The site on this target posed a problem of greasy surface with little polar relief. The target was a CLASP N-terminal domain-containing protein from an unclassified Rhodotorula, and the binder was an antibody Fv with a heavy and a light chain. Structures and rankings alike came from computation, and no binding was measured.

Target sequence: MAVGPTLAVTATGVALADRPLDAILFDMRSKSEEIRLRAAHELSNYVLASSRTLSAEAFNKAYSEIHARCFALVNSSDLQDKLAGITAIDKLVDVLGNDMSRAIRLAASVQRAFPCPDPLVMTMAAKVFGKSPLF

Starting antibody, heavy then light chain: VH: EVQLQQSGAELVKPGASVKLSCKASGYTSTFFIIHWVKQRPGRGLEWIGRIFVPFGFGKYNEKFKSKATLTVDKPSSTAYMQLSSLTSEDSAVYYCARMDVDTDFVMEYWGQGTTLTVSS VL: QAVVTQESALTTSPGETVTLTCRSSTGAVTSSGYANWVQEKPDHLFTGLIGGTSNRAPGVPARFSGSLIGNKAALTITGAQTEDEAIYFCALLDRYLYVFGGGTKLTVL

Modelled complex:
Amino acid sequence: MAVGPTLAVTATGVALADRPLDAILFDMRSKSEEIRLRAAHELSNYVLASSRTLSAEAFNKAYSEIHARCFALVNSSDLQDKLAGITAIDKLVDVLGNDMSRAIRLAASVQRAFPCPDPLVMTMAAKVFGKSPLF
Amino acid sequence: EVQLQQSGAELVKPGASVKLSCKASGYTSTFFIIHWVKQRPGRGLEWIGRIFVPFGFGKYNEKFKSKATLTVDKPSSTAYMQLSSLTSEDSAVYYCARMDVDTDFVMEYWGQGTTLTVSS
Amino acid sequence: QAVVTQESALTTSPGETVTLTCRSSTGAVTSSGYANWVQEKPDHLFTGLIGGTSNRAPGVPARFSGSLIGNKAALTITGAQTEDEAIYFCALLDRYLYVFGGGTKLTVL
């Protein structure tokens, strides 16, 4: 297992991930809205800290892993997994969406949640697609 | 198998409105984008706008924002473009083109075109 | 709004390799331009060939390839055939809006 962002100790302070990605993503699947919202904030901080502390090459590898984990949640048959994955993609777009190509690819991955009749999945997906310049 | 069937030719007077249709068939997915394109003789192609079918999100070329309105009827898989306040400058062939999210955004399938003639 | 520029005409021969280019007035074409290449054959027969700069649509012959060359999007036909005689349009995504180029008339003699 390669050294990841969770081993980055602050030289710059606050934005360090206190918990590994697995723990953050697990909490994003919580039935508790409070826990989900805190985890989503933690994910944003995790990604931002990684982008600032890793070399460009190392960050691209970390990003690919993060995206693959989020994509697996979006593609799951479990509703809470889908919601967690879409919420995670939403946060990735917020933090990393200054790269238009990345924003488009992130938003496109949300389509794998469908078909899905759940109104909340529809609402969250609409939020993510609405952020992309191509959709 | 996938086809886009556009509505027939229109002959209309200046000042009128017209609603053109584009029906997608041979596909079960609702996750696609319909682009609308104008072609006048010798002038190449002008992009009018697009609609993201699952949510009805439309984006328009600034030149066409006050001219065109894009809508979609999801159950029939039919996209519509209404053109208003028609002038002779609106005489053209209008195409719809389908872009699937799965194919890395290729404008792969095109309708046969609808000829609009605006004549007094 | 960006102006997208293509060669107005190119001539090639069967078996030759030809490259069509697509330039934006706003700067270098990158993968964020999501370049599309569309073929128009006689009687207004339009077919999408390439999207996302380099991804070939299903059923499009392998002799068609898309790339970025220098500051431009490019469509390369390796081993041109007589049926490739057509007009080729590129379209580039400029922020939220696609912009078509003027089209390249390719003649195969």
């Amino acid at each position: 297992m390669a050294v990841g962002p969770t081993l980055a100790v602050t030289a710059t302070g606050v934005a360090l991930a206190d918990r590994p990605l697995d723990a953050i993503l697990f909490d994003m699947r919580s039935k508790s809205e409070e826990i989900r919202l805190r985890a989503a904030h933690e994910l944003s901080n995790y990604v931002l800290a990684s982008s600032r502390t890793l070399s460009a090459e190392a960050f691209n590898k970390a990003y690919s892993e993060i995206h693959a984990r989020c994509f697996a949640l979006v593609n799951s048959s479990d509703l809470q997994d889908k919601l967690a994955g879409i919420t995670a993609i939403d946060k990735l777009v917020d933090v990393l969406g200054n790269d238009m190509s990345r924003a488009i690819r992130l938003a496109a991955s949300v389509q794998r949640a469908f078909p899905c009749p759940d109104p909340l999945v529809m609402t969250m997906a609409a939020k993510v697609f609405g952020k992309s310049p191509l959709f | 198998e996938v086809q886009l069937q556009q509505s027939g030719a229109e002959l209309v007077k200046p000042g009128a409105s017209v609603k053109l249709s584009c029906k997608a068939s041979g596909y079960t997915s609702t996750f696609f984008i319909i682009h609308w394109v104008k072609q006048r003789p010798g002038r190449g192609l002008e992009w009018i706008g697009r609609i993201f079918v699952p949510f009805g999100f439309g984006k328009y070329n600034e030149k066409f924002k006050s001219k065109a309105t894009l809508t979609v009827d999801k159950p029939s898989s039919t996209a519509y473009m209404q053109l208003s306040s028609l002038t002779s400058e609106d005489s053209a062939v209008y195409y719809c083109a389908r872009m699937d999210v799965d194919t890395d955004f290729v404008m792969e399938y095109w309708g046969q075109g609808t000829t609009l003639t605006v004549s007094s | 709004q960006a102006v997208v520029t293509q060669e107005s005409a190119l001539t090639t021969s069967p078996g030759e390799t030809v490259t069509l280019t697509c330039r934006s007035s706003t700067g270098a074409v990158t993968s964020s331009g999501y370049a599309n290449w569309v073929q128009e054959k006689p009687d207004h027969l339009f077919t999408g060939l390439i999207g996302g700069t380099s991804n070939r649509a299903p059923g499009v012959p392998a002799r068609f390839s898309g790339s970025l060359i220098g500051n431009k999007a490019a469509l390369t036909i390796t081993g041109a055939q007589t049926e490739d005689e057509a007009i080729y349009f590129c379209a580039l995504l400029d922020r939220y809006l696609y912009v078509f180029g003027g089209g390249t008339k390719l003649t195969v003699l």

Residues were numbered sequentially along each chain. The target offered helical residues Met100, Ile104, Ala107, Ala108, Gln111, Met122, Ala125, Ala126 and Phe129, and a loop at the end of the chain with Pro133, Leu134 and Phe135. A binder had to cover this nonpolar surface while satisfying the few polar groups, chiefly the Gln111 side chain and the loop backbone. In the starting design, heavy Phe31, Phe52, Phe55 and Phe57 lay against the aromatic and alanine-rich part, heavy Arg50 reached the loop, and light-chain residues covered its far side.

## Mutant 1: heavy 50 and 101

The substitutions were heavy arginine 50 to methionine and heavy valine 101 to tyrosine. The Arg50 side chain hydrogen-bonded to the backbone of target Pro133 and Leu134 and also lay against Leu134. Val101 sat against target Ala108, Gln111 and Phe135.

The mutant was predicted to destabilize the complex strongly, and the current lead was kept. The model gave no dependable placement for either new side chain. Methionine cannot replace arginine's charge-bearing hydrogen bonds, and tyrosine may have been too bulky beside an alanine; the two effects could not be separated.

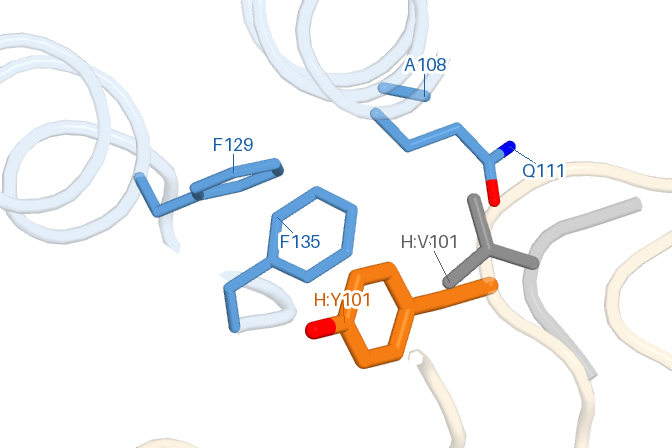
Heavy valine 101 to tyrosine was laid onto the earlier design's pose, with the old side chain gray, the new one orange and target Ala108, Gln111, Phe129 and Phe135 blue. In every panel, a dashed line is a polar contact in that particular model; a bond that most other predictions lack is treated as absent in the text.

## Mutant 2: heavy 57 and 105

Heavy phenylalanine 57, which rested on target Ala126, Phe129 and Phe135, was changed to tyrosine. Heavy phenylalanine 105, in contact with target Ile104, Leu134 and Phe135, was changed to leucine.

Predicted affinity was far lower, so the lead did not change. Neither replacement could be located reliably. Tyrosine's added hydroxyl may have suited the nonpolar surroundings of position 57 poorly, but the simultaneous change at 105 left this unproven.

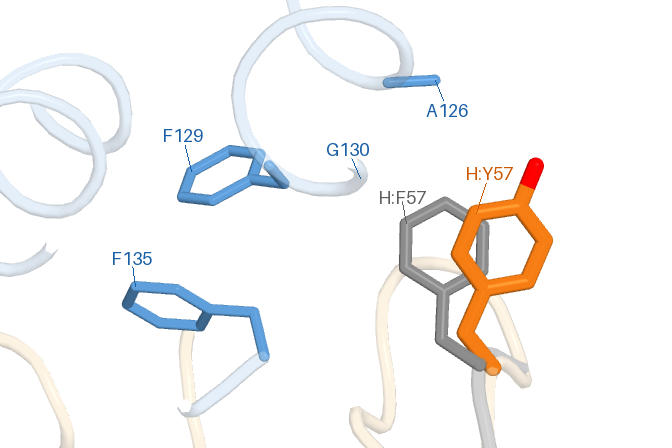
Heavy phenylalanine 57 to tyrosine was laid onto the earlier design's pose, with target Ala126, Phe129, Gly130 and Phe135 drawn.

## Mutant 3: heavy 50 and light 34

Heavy arginine 50, still bound to the loop backbone at target Pro133 and Leu134, became asparagine. Light tyrosine 34, which lay against target Ser101 and Ile104, became leucine.

This mutant ranked far lower than the current lead, which stood. Its contacts could not be read with confidence. Asparagine is polar but shorter than arginine and uncharged, so it may not have reached the loop; leucine also removed the aromatic ring at light 34, and either loss could have contributed.

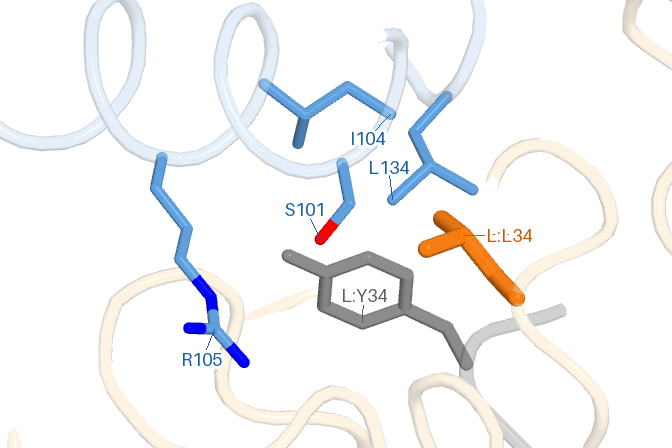
Light tyrosine 34 to leucine was shown with target Ser101, Ile104, Arg105 and Leu134.

## Mutant 4: heavy 55 and light 96

Heavy phenylalanine 55 filled a nonpolar area formed by target Met122, Ala125, Ala126 and Phe129; it was replaced by valine. Light tyrosine 96, which touched target Pro133, was also replaced by valine.

The pair was predicted to impair binding severely, and the lead was retained. No trustworthy new contacts emerged. Both substitutions exchanged an aromatic ring for a much smaller side chain, which probably left nonpolar surface uncovered, though the share of each was unknown.

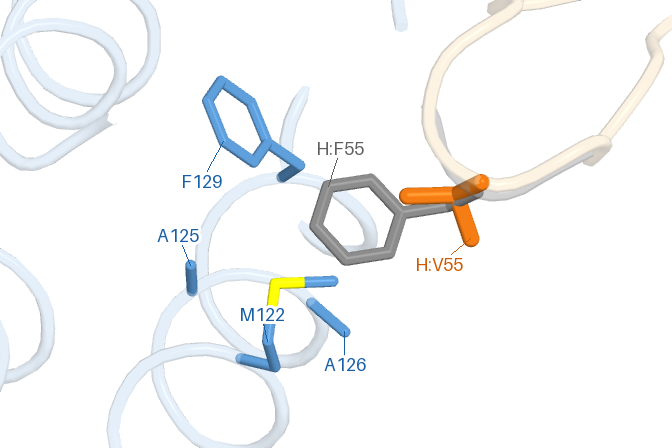
Heavy phenylalanine 55 to valine was laid onto the earlier design's pose, with target Met122, Ala125, Ala126 and Phe129 drawn.

## Mutant 5: heavy 105 and light 95

Heavy phenylalanine 105, in contact with target Ile104, Leu134 and Phe135, was changed to isoleucine. Light arginine 95, which made only marginal contact with target Met100 and Pro133, was changed to glycine.

The mutant outperformed its parent in silico and became the current lead. Isoleucine 105 made no lasting contact with the target, and glycine 95 only grazed Pro133. Nearby, heavy Asp104 formed a salt bridge with target Arg105, heavy Val106 met Leu134, and light Leu93 met Pro133. These neighboring contacts may have offset the lost ring, but neither substitution could be credited alone.

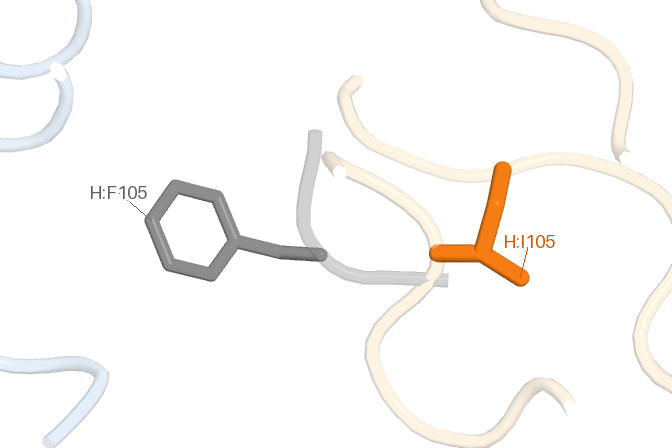
Heavy phenylalanine 105 to isoleucine was shown with the old binder laid onto the new pose, and no target residue was close enough to be drawn.

## Mutant 6: heavy 99 and light 34

Heavy methionine 99, against target Leu134, became aspartate. Light tyrosine 34, now against target Ile104 and Leu134, became asparagine.

In silico, the mutant underperformed the lead by a wide margin and was not carried forward. The new side chains had no reliable positions. Both substitutions put polar groups, one of them charged, where nonpolar target residues had been covered, a likely but unseparated cause.

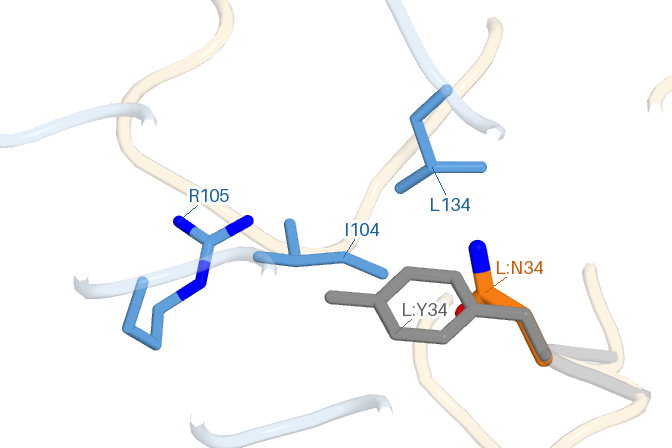
Light tyrosine 34 to asparagine was laid onto the earlier design's pose, with target Ile104, Arg105 and Leu134 drawn.

## Mutant 7: heavy 103 and light 98

Heavy threonine 103, which had only a glancing contact with target Arg105, was changed to glycine. Light tyrosine 98, resting on target Leu134, was changed to tryptophan.

Predicted affinity fell far below that of the current lead, which remained in place. Tryptophan 98 still covered Leu134, and heavy Ile105 now reached it too. However, heavy Arg50 and Val106 lost their contacts with Leu134, and the salt bridge from heavy Asp104 to target Arg105 disappeared. These losses may have outweighed the gain; which substitution caused them was unclear.

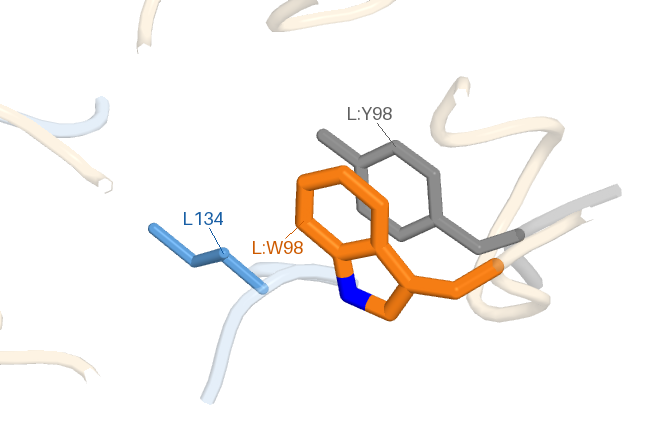
Light tyrosine 98 to tryptophan was shown with target Leu134.

## Mutant 8: heavy 52 and 55

Two heavy-chain aromatics were shortened: phenylalanine 52, against target Phe129 and Phe135, to leucine, and phenylalanine 55, against target Met122, Ala126 and Phe129, to isoleucine.

The complex was predicted to be strongly destabilized, and the lead stayed as it was. Leucine 52 kept both of its partners. Isoleucine 55 kept Phe129 and gained Phe114 but lost Met122 and Ala126. Heavy Arg50 gained Phe135, while heavy Val101 lost Ala108 and heavy Val106 lost Leu134. Reduced aromatic coverage was a plausible reason, with the two positions inseparable.

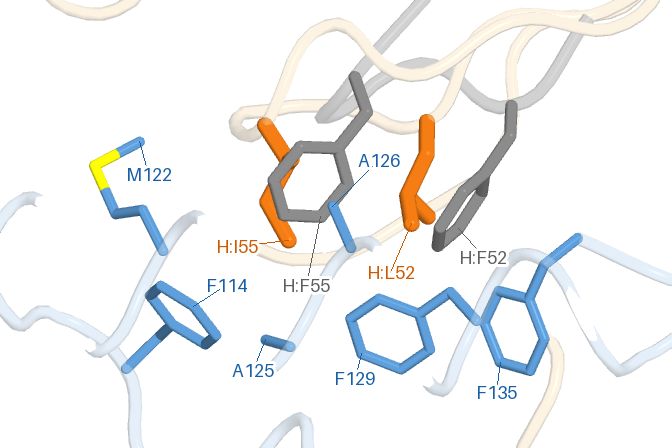
Heavy phenylalanine 55 to isoleucine and heavy phenylalanine 52 to leucine were shown with target Phe114, Met122, Ala125, Ala126, Phe129 and Phe135.

## Mutant 9: heavy 54 and 104

Heavy proline 54, which had no lasting target contact, was changed to leucine. Heavy aspartate 104, in a salt bridge with target Arg105, was changed to glycine.

The mutant ranked higher than its parent and took over as the current lead. Leucine 54 covered target Phe114, Pro115 and Met122, whereas glycine 104 only brushed Ile104. Heavy Phe31 gained Ala107, and the heavy Lys59 side chain hydrogen-bonded to the backbone of Gly130. Heavy Arg50 shifted its packing from Leu134 to Phe135, and contacts from heavy Val101 to Ala108 and heavy Val106 to Leu134 were lost. The added nonpolar coverage at 54 probably helped, and the salt bridge was evidently dispensable in this combination.

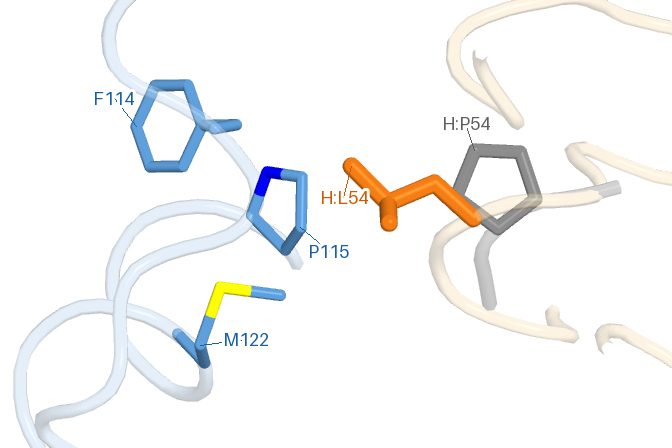
Heavy proline 54 to leucine was shown with target Phe114, Pro115 and Met122.

## Mutant 10: heavy 55 and 101

Heavy phenylalanine 55, again against target Met122, Ala125, Ala126 and Phe129, became tyrosine. Heavy valine 101, against target Ala107 and Phe135, became phenylalanine.

This combination was predicted to impair binding greatly and left the lead unchanged. Neither residue could be placed with assurance. A hydroxyl in the nonpolar surroundings of 55 and a bulky ring beside Ala107 were both plausible faults, but they were tested together.

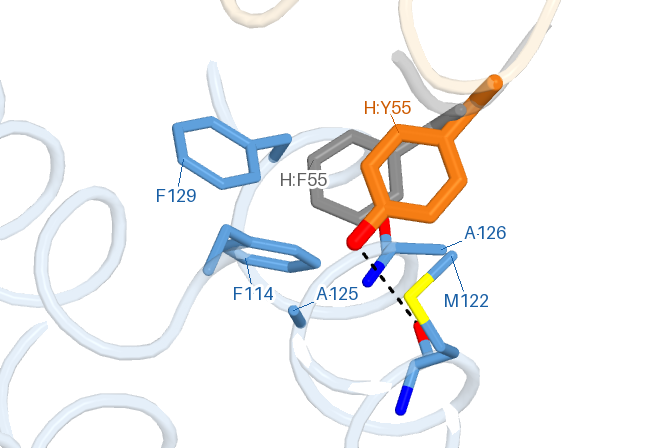
Heavy phenylalanine 55 to tyrosine was shown with target Met122, Ala125, Ala126, Phe129 and Phe114.

## Mutant 11: heavy 50 and light 34

Heavy arginine 50, whose side chain hydrogen-bonded to the backbone of target Pro133 and Phe135 and lay against Phe135, was changed to leucine. Light tyrosine 34, touching target Met100, Ile104 and Leu134, was also changed to leucine.

The mutant ranked far below the current lead, which was kept. The prediction was too uncertain to assign new contacts. Leucine cannot form arginine's side-chain hydrogen bonds, a probable cost, although loss of the light-chain ring may have added to it.

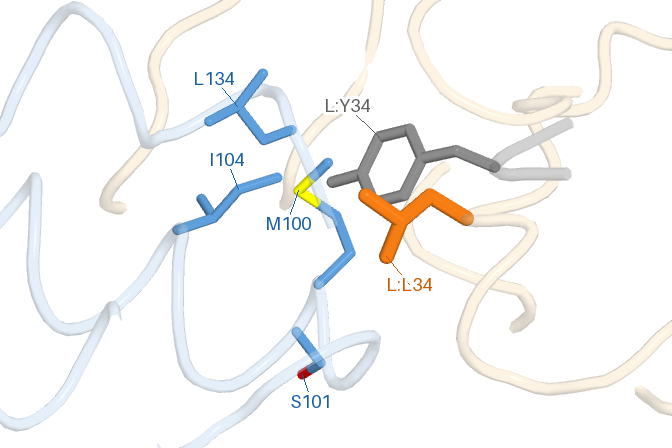
Light tyrosine 34 to leucine was shown with target Met100, Ser101, Ile104 and Leu134.

## Mutant 12: heavy 33 and 54

Heavy isoleucine 33, against target Phe135, became leucine. Heavy leucine 54, against target Phe114, Pro115 and Met122, became valine.

Predicted affinity was higher, and this mutant became the current lead. Leucine 33 kept Phe135; valine 54 kept Phe114 and Pro115 but released Met122. Heavy Phe55 gained Phe114, and heavy Lys59 gained packing against Gly130 and Phe135, while light Tyr34 lost Ile104. Both substitutions preserved nonpolar character, and the smaller valine may have made room for Phe55 at Phe114.

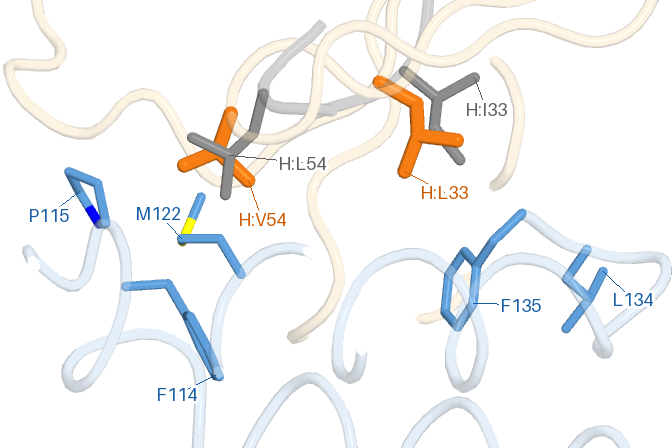
Heavy leucine 54 to valine and heavy isoleucine 33 to leucine were shown with target Phe114, Pro115, Met122, Leu134 and Phe135.

## Mutant 13: heavy 30 and 55

Heavy threonine 30, at most skimming target Pro115, was changed to isoleucine. Heavy phenylalanine 55, now against target Phe114, Met122, Ala125, Ala126 and Phe129, was changed to aspartate.

The outcome was a large predicted loss of stability, and the lead was retained. No new contacts could be assigned with confidence. A negative charge placed among nonpolar residues was the likelier cause, though the change at 30 was not tested separately.

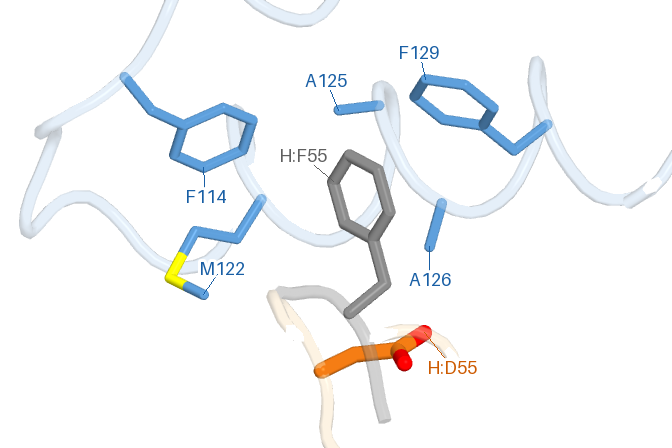
Heavy phenylalanine 55 to aspartate was shown with target Phe114, Met122, Ala125, Ala126 and Phe129.

## Mutant 14: heavy 31 and 55

Heavy phenylalanine 31, against target Ala107, Gln111, Phe114 and Phe129, became leucine. Heavy phenylalanine 55, with the same five partners as before, became tryptophan.

The mutant underperformed badly in silico, and the lead held. Tryptophan 55 kept all five contacts and its side chain added a hydrogen bond to the backbone of Met122. Leucine 31 lost only Ala107. Elsewhere, heavy Val101 gained Phe129 and light Tyr34 gained Ile104, but heavy Val54 lost Phe114 and Pro115, and heavy Phe57 lost Phe129. Tryptophan's extra bulk may have disturbed these neighbors, although the change at 31 could also have contributed.

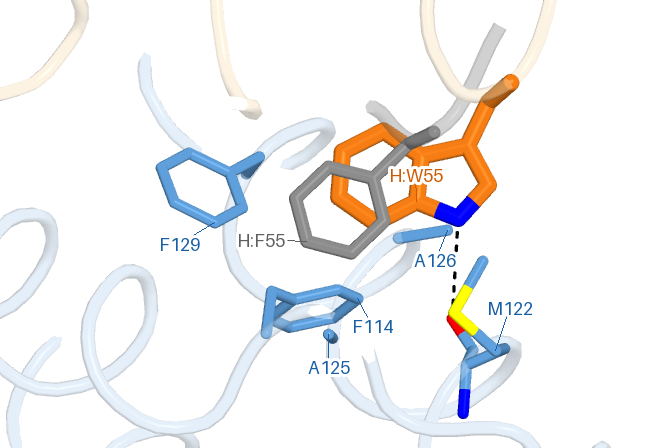
Heavy phenylalanine 55 to tryptophan was shown with target Phe114, Met122, Ala125, Ala126 and Phe129.

## Mutant 15: heavy 52 and light 93

Heavy phenylalanine 52, against target Phe129 and Phe135, was changed to tyrosine. Light leucine 93, against target Met100 and Pro133, was changed to aspartate.

Binding was predicted to be much weaker, and the lead was not replaced. The model left both new side chains without a credible position. A charge facing Met100 and Pro133 was a probable penalty, and the hydroxyl at 52 may have added another.

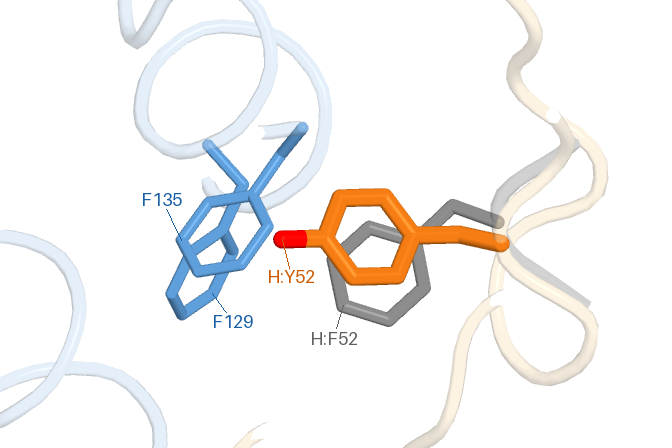
Heavy phenylalanine 52 to tyrosine was laid onto the earlier design's pose, with target Phe129 and Phe135 drawn.

## The final design

The lead established by mutant 12 was the overall best, and it ranked far higher than the starting design. It differed at heavy Leu33, Val54, Gly104 and Ile105 and at light Gly95.

Final antibody, heavy then light chain: VH: EVQLQQSGAELVKPGASVKLSCKASGYTSTFFLIHWVKQRPGRGLEWIGRIFVVFGFGKYNEKFKSKATLTVDKPSSTAYMQLSSLTSEDSAVYYCARMDVDTGIVMEYWGQGTTLTVSS VL: QAVVTQESALTTSPGETVTLTCRSSTGAVTSSGYANWVQEKPDHLFTGLIGGTSNRAPGVPARFSGSLIGNKAALTITGAQTEDEAIYFCALLDGYLYVFGGGTKLTVL

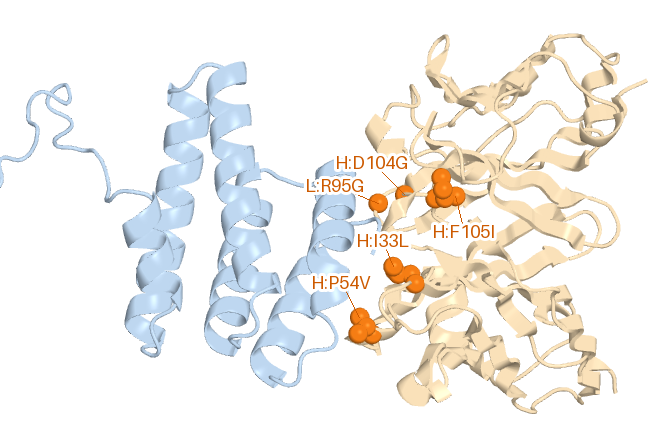
The whole final complex was shown with the target pale blue, the binder pale orange and the side chains that differed from the start as orange spheres.

## What this target wanted from a binder

The predictions favored a nonpolar, largely aromatic heavy-chain surface with a few well-placed polar groups. Heavy Phe55 was the clearest case: valine, isoleucine, tyrosine, aspartate and tryptophan all ranked far lower, although each arrived with a partner. Phenylalanine was likewise favored at heavy 31, 52 and 57, on thinner evidence. Position 54 favored a modest nonpolar side chain able to cover target Phe114 and Pro115, and position 33 accepted leucine against Phe135. Valine was the safer choice at heavy 101, where both larger aromatics accompanied large losses.

Polar groups were favored where they met polar partners. Heavy Arg50 served the loop backbone, and methionine, asparagine and leucine all failed to stand in for it in their combinations. Heavy Lys59 hydrogen-bonded to the backbone of Gly130 and Ser132, and heavy Asp102 to Gln111; neither was varied. The salt bridge to Arg105 was not essential.

On the light chain, the predictions favored keeping Tyr34 and a nonpolar Leu93 near Met100 and the loop. The main things to avoid were charge against the nonpolar surface, loss of aromatic coverage, and excess bulk beside the alanines. Because every mutant carried two substitutions, these remained preferences to test singly, not settled rules.